# Reading an antibody interface, mutant by mutant

The target is a polymerase beta nucleotidyltransferase domain-containing protein from Clostridia.

Target sequence: MKRGGKIIKDDITFALRRYFAKKENVPFAYLFGSYAREKQKESSDIDIAVYLSGTPQDEFFKCKLEFKTELEEIFKKPVDVVIMNSAPPLLNHEIFKDGVLIKNADPSLLSDFRRKNFYFYLDQMYIINTYLKSTKEKIREKLR

Starting antibody Fv, numbered sequentially along each chain: VH: QVQLQESGPGLVKPSQTLSLTCSFSGFSPNPLVAIWGWIRQPSGKGLEWLAYIINDSYKDYNPSLKSRLTISKDTSKNQVSLKITSVTAADTAVYFCARIEGEFFRYWGQGTLVTVSS VL: DIQMTQSTSSLSASVGDRVTITCRASQRVGKELAWYQQKPGKAVKLLIYYVNELQSGVPSRFSGSGSGTDYTLTISSLQQEDFATYFCQQAEQDPFTFGQGTKLEIK

Every structure and binding outcome here is predicted by computation, and none is measured.

## Mutant 1

Does VH N55D+Y58W compromise recognition of the target?

Result: Yes, predicted recognition is compromised, so the starting design remains the baseline. There, VH N55 hydrogen-bonds to the backbone of target I74, while VH Y58 bonds to the backbone of target A15 and Y19 and rests against A15 and I74. The mutant cannot be placed reliably, and neither replacement can be blamed alone.

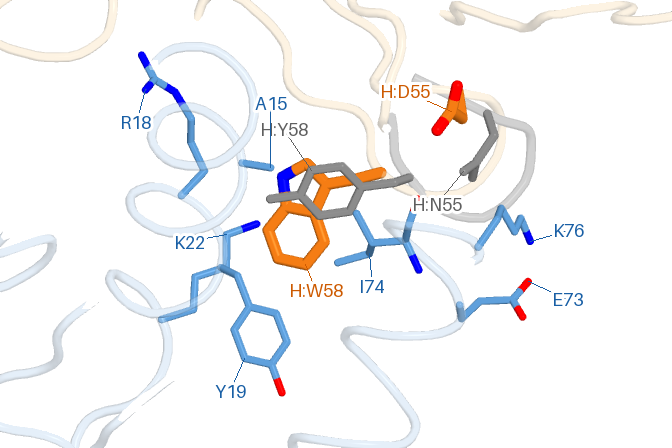
VH N55D+Y58W near target A15, Y19 and I74, with old side chains gray, new ones orange and target residues blue. These views use one predicted model apiece and draw its polar contacts as dashes; some don't hold up in repeat predictions, and the text doesn't count them.

## Mutant 2

Does VH E103T make this binder stickier to the target?

Result: Yes, it is predicted to be stickier and becomes the baseline. Glutamate lies against target F14 and forms salt bridges with R17 and R18, whereas threonine only grazes target D10, D11 and F14. VH N55 gains a hydrogen bond to the backbone of target E73. The lost salt bridges make this surprising, but a smaller side chain may fit more easily.

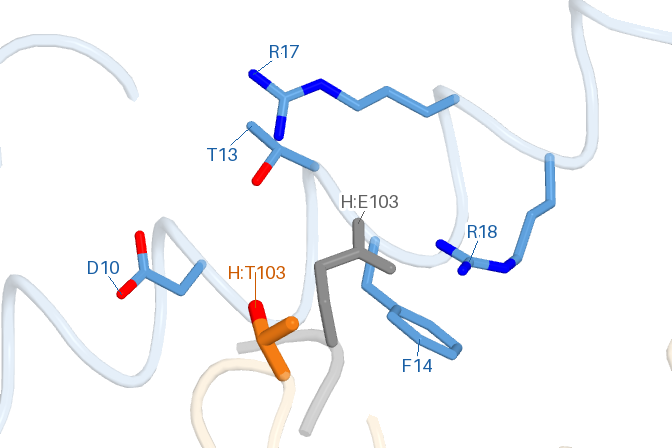
VH E103T beside target D10, F14, R17 and R18.

## Mutant 3

Does binding survive VH V33N + VL Y50Q intact?

Result: No, predicted binding weakens greatly. In the baseline, VH V33 nestles against target D11 and F75, and VL Y50 touches and hydrogen-bonds to target D10. The mutant yields no trustworthy binding arrangement. Polar amides may substitute poorly for the nonpolar valine and aromatic tyrosine, though their separate effects are unknown.

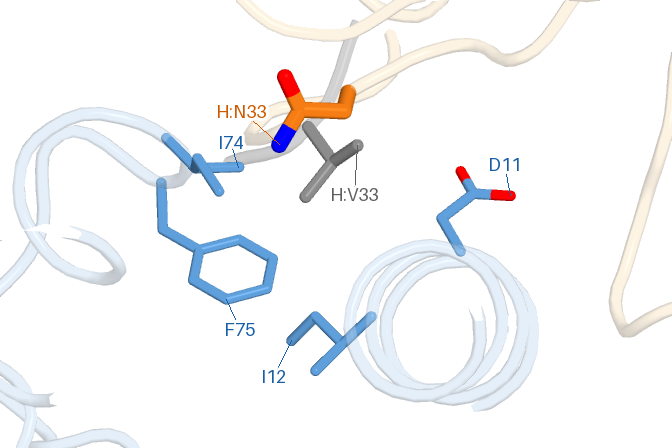
VH V33N among target D11, I12, I74 and F75.

## Mutant 4

Is VH G102S a neutral change as far as binding goes?

Result: No, it is predicted to be beneficial and joins the baseline. Serine keeps glycine's backbone hydrogen bond to target D11, and its side chain meets target D10 and hydrogen-bonds to it. VH T103 also settles against target F14. Pairing a small hydroxyl with a nearby carboxylate probably accounts for the gain.

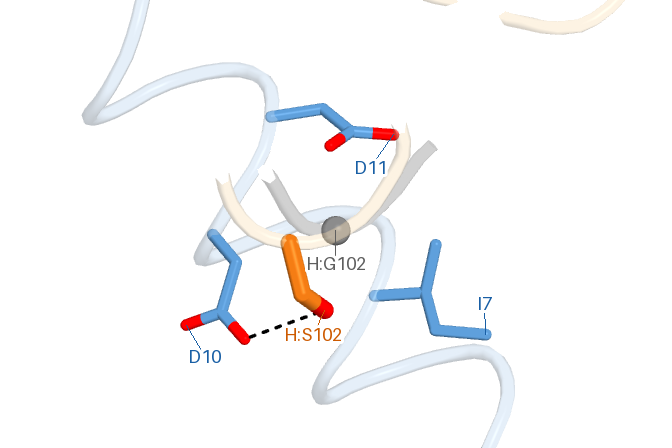
VH G102S beside target I7, D10 and D11.

## Mutant 5

Does the VH V33L mutant gain or lose affinity for the target?

Result: Neither; predicted affinity is about the same, and the baseline keeps valine. Both side chains touch target D11, I12 and F75, suggesting room for either hydrophobic residue. Elsewhere, VH S57 gains a hydrogen bond to target E73 while VL Y50 loses one to target D10.

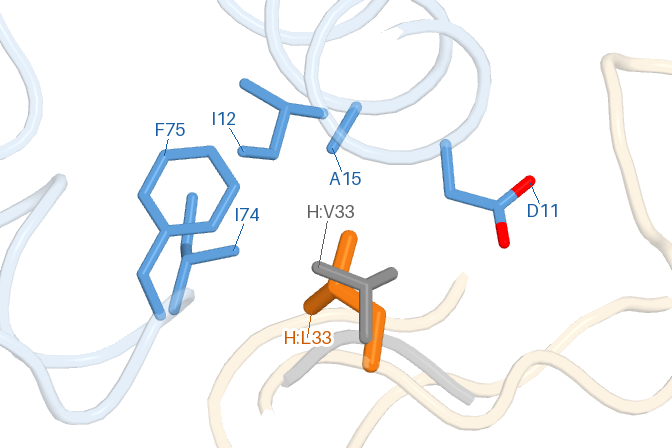
VH V33L among target D11, I12 and F75.

## Mutant 6

Does VH S102K + VL F96V compromise recognition of the target?

Result: Yes, modelled recognition suffers. Lysine lies along target I7 and D10 and keeps the backbone bond to D11, but serine's hydrogen bond to D10 disappears. VL F96 covers target F14 and R18, whereas valine merely brushes R18. VH Y58 also loses its bond to the backbone of target A15. Either replacement could be responsible.

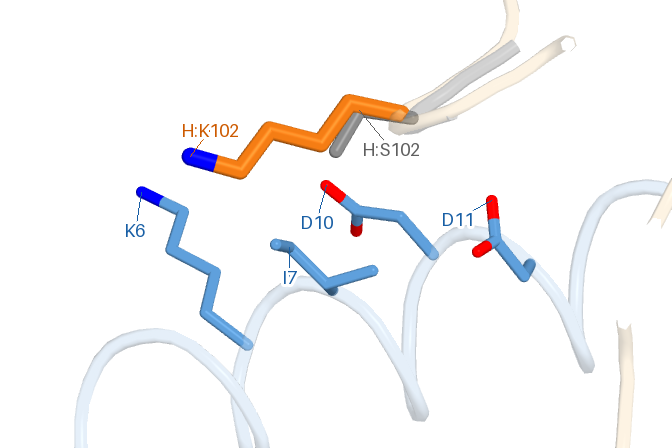
VH S102K near target K6, I7, D10 and D11.

## Mutant 7

Does VH N55Y make this binder stickier?

Result: No, it is predicted to be far less sticky. Asparagine's hydrogen bond to the backbone of target I74 gives way to tyrosine leaning on target K76. VH Y58 loses its hold on target A15, and VH D56 approaches the like-charged target E73. The bulky ring seems to disturb how the whole CDR-H2 loop sits.

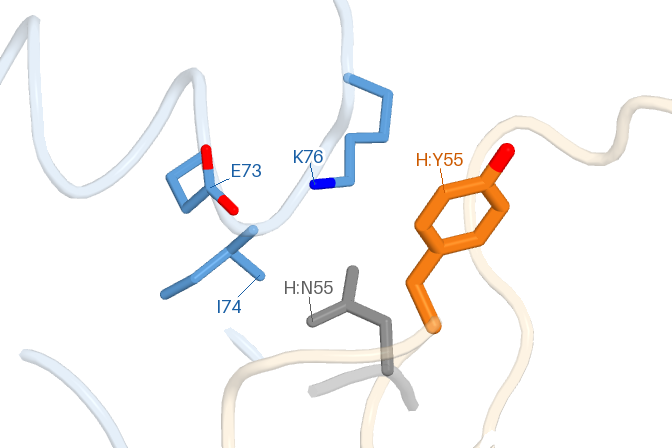
VH N55Y beside target E73, I74 and K76.

## Mutant 8

Does binding survive VH S57A+Y58F intact?

Result: Yes, and predicted binding improves greatly, so both replacements enter the baseline. Alanine keeps serine's contact with target E73 and adds I74. Phenylalanine gives up tyrosine's hydrogen bonds to the target backbone, but touches target F14 and R18 as well as A15 and I74. Shedding two hydroxyls may suit this largely nonpolar patch, although the credit belongs to the pair.

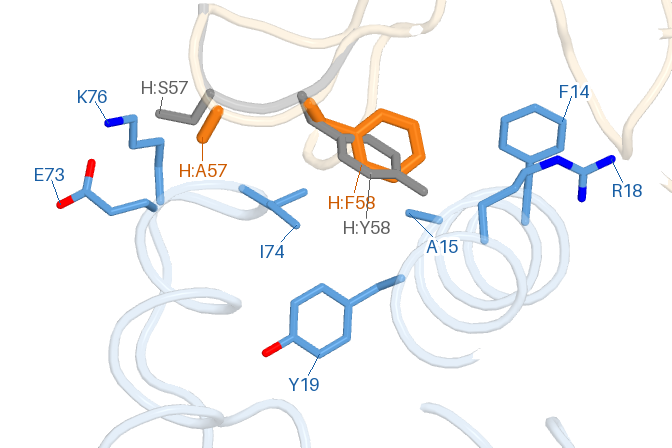
VH S57A+Y58F with target F14, A15, R18, E73 and I74.

## Mutant 9

Is VH T103E + VL N52S neutral for binding?

Result: No, it is predicted to be detrimental. Glutamate still touches target F14 and forms a salt bridge with R17, but VL E32 loses its own bridge to that arginine. Packing also lapses between VH I100 and target F14, and between VL Y50 and target D10. VL position 52 has no consistent target contact in either form, so glutamate is the likelier cause, in line with mutant 2.

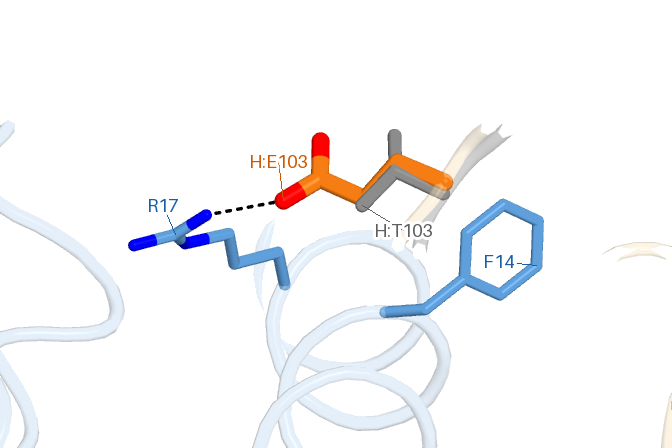
VH T103E beside target F14 and R17.

## Mutant 10

Does the VH T103L mutant gain or lose affinity?

Result: It loses predicted affinity. Leucine touches target F14 as threonine does, and VH Y52 gains a hydrogen bond to target R18. However, VH I100 leaves target F14, and two salt bridges break: VH D60 to target K22, and VL E32 to target R17. As with glutamate, the larger side chain may crowd its neighbors.

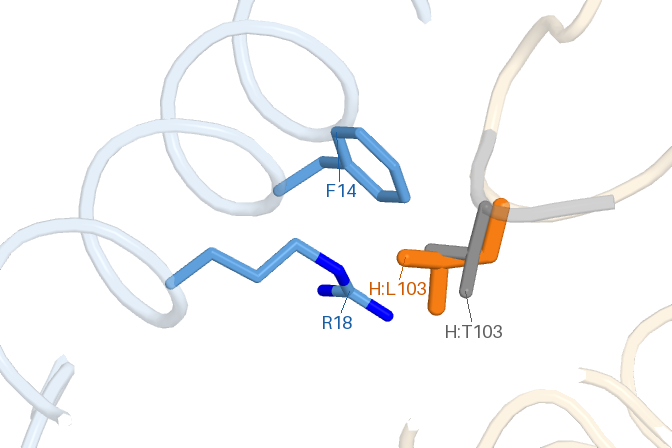
VH T103L beside target F14 and R18.

## Mutant 11

Does VH A57K compromise recognition of the target?

Result: Yes, predicted recognition is poorer. Alanine contacts target E73 and I74, while lysine retains only E73 and forms no salt bridge despite the opposite charge. VH F58 also trades target F14 for Y19. A long, charged side chain appears to fit less snugly here.

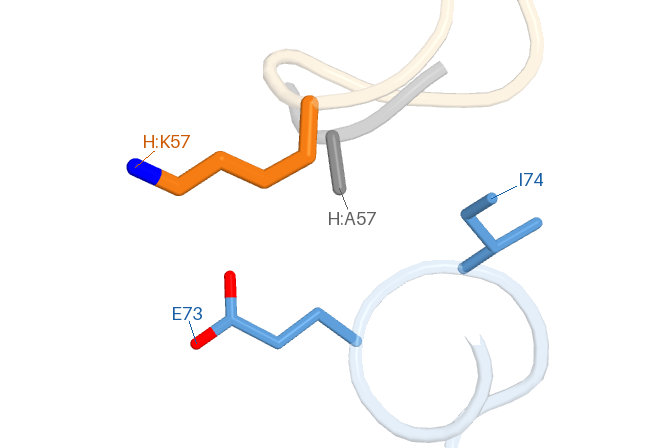
VH A57K beside target E73 and I74.

## Mutant 12

Does VH N55Y + VL Y50R make this binder stickier?

Result: No, it is expected to be much less sticky. VH position 55 exchanges hydrogen bonds to the backbone of target E73 and I74 for contact with K76, and VH F58 loses target F14 and A15. Arginine turns VL Y50's hydrogen bond with target D10 into a salt bridge, but sits near the positive target K6. Mutant 7 suggests VH N55Y could explain the drop, leaving arginine's effect uncertain.

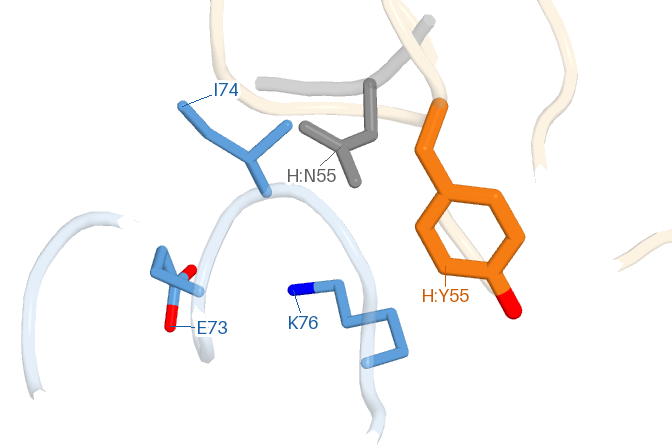
VH N55Y near target E73, I74 and K76.

## Mutant 13

Does binding survive VH F58H intact?

Result: No, computed binding weakens. Phenylalanine spans target F14, A15, R18 and I74, while histidine keeps only R18. Losses elsewhere include the bond from VH N55 to the backbone of target E73. The smaller, more polar ring probably covers this patch less well.

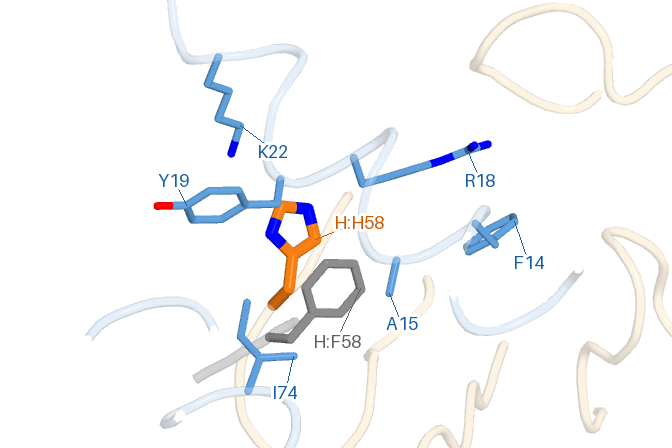
VH F58H among target F14, A15, R18 and I74.

## Mutant 14

Is VL E32Y a neutral change for binding?

Result: Yes, it is predicted to be roughly neutral, and the baseline keeps glutamate. Tyrosine rests against target R17 in place of the salt bridge. Meanwhile, VL E92 picks up a salt bridge and a backbone hydrogen bond to that arginine, which may compensate.

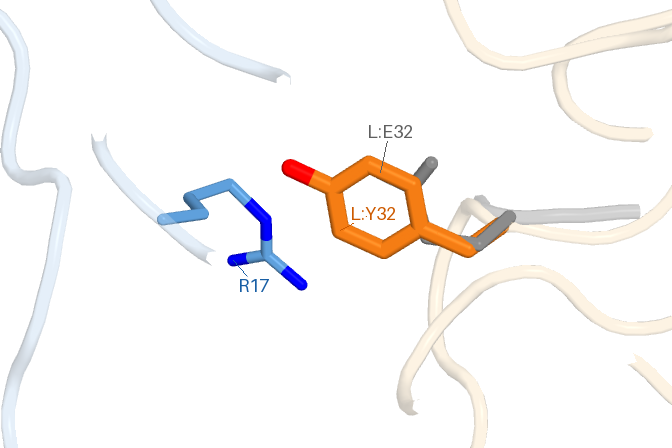
VL E32Y beside target R17.

## Mutant 15

Does the VH F58Y+D60W mutant gain or lose affinity?

Result: It loses predicted affinity. Tyrosine hydrogen-bonds to the backbone of target A15 but gives up phenylalanine's contacts with F14 and R18. Tryptophan lies against target R18 and K22, sacrificing aspartate's salt bridge to K22. Both exchanges could contribute.

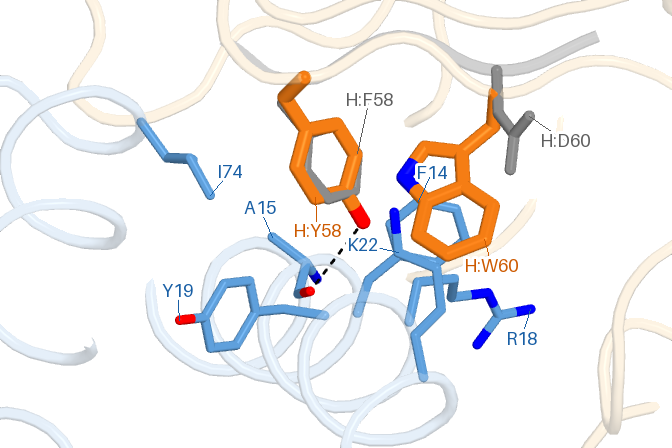
VH F58Y+D60W with target F14, A15, R18 and K22.

## What this target wants

The best design is mutant 8, which carries VH S57A+Y58F+G102S+E103T. Its interface is confidently modelled, and it is predicted to bind far better than the start.

Final sequence: VH: QVQLQESGPGLVKPSQTLSLTCSFSGFSPNPLVAIWGWIRQPSGKGLEWLAYIINDAFKDYNPSLKSRLTISKDTSKNQVSLKITSVTAADTAVYFCARIESTFFRYWGQGTLVTVSS VL: DIQMTQSTSSLSASVGDRVTITCRASQRVGKELAWYQQKPGKAVKLLIYYVNELQSGVPSRFSGSGSGTDYTLTISSLQQEDFATYFCQQAEQDPFTFGQGTKLEIK

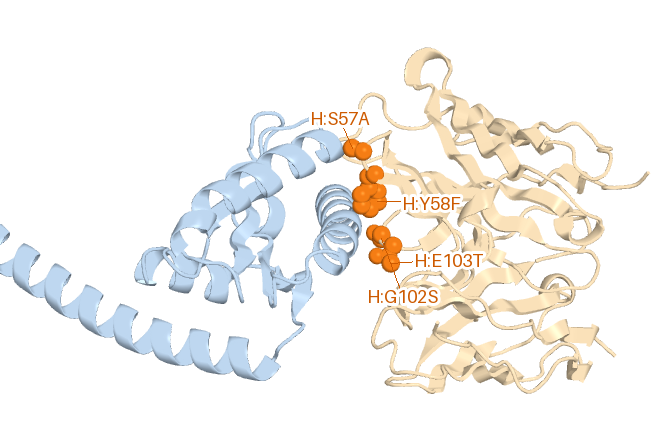
The whole final complex, with the target pale blue, the binder pale orange and side chains that differ from the start as orange spheres.

The predictions favor nonpolar cover for target F14, A15 and I74. VH F58 reaches all three, with small VH A57 beside it, while VH I35, Y52 and I100 and VL F96 also surround target F14. At VH position 33, either valine or leucine suits target I12 and F75.

They also favor compact polar residues: VH N55 for the backbone of target E73 and I74, VH S102 alongside VL Y50 for target D10, and VH T103 next to target F14. Acidic VL E32, VL D94 and VH D60 meet target R17, R18 and K22 respectively, though VL position 32 also accepts tyrosine.

The predictions argue against tyrosine at VH 55, lysine at VH 57, histidine at VH 58, and glutamate or leucine at VH 103. An added hydrogen bond or salt bridge is best judged together with the packing it displaces.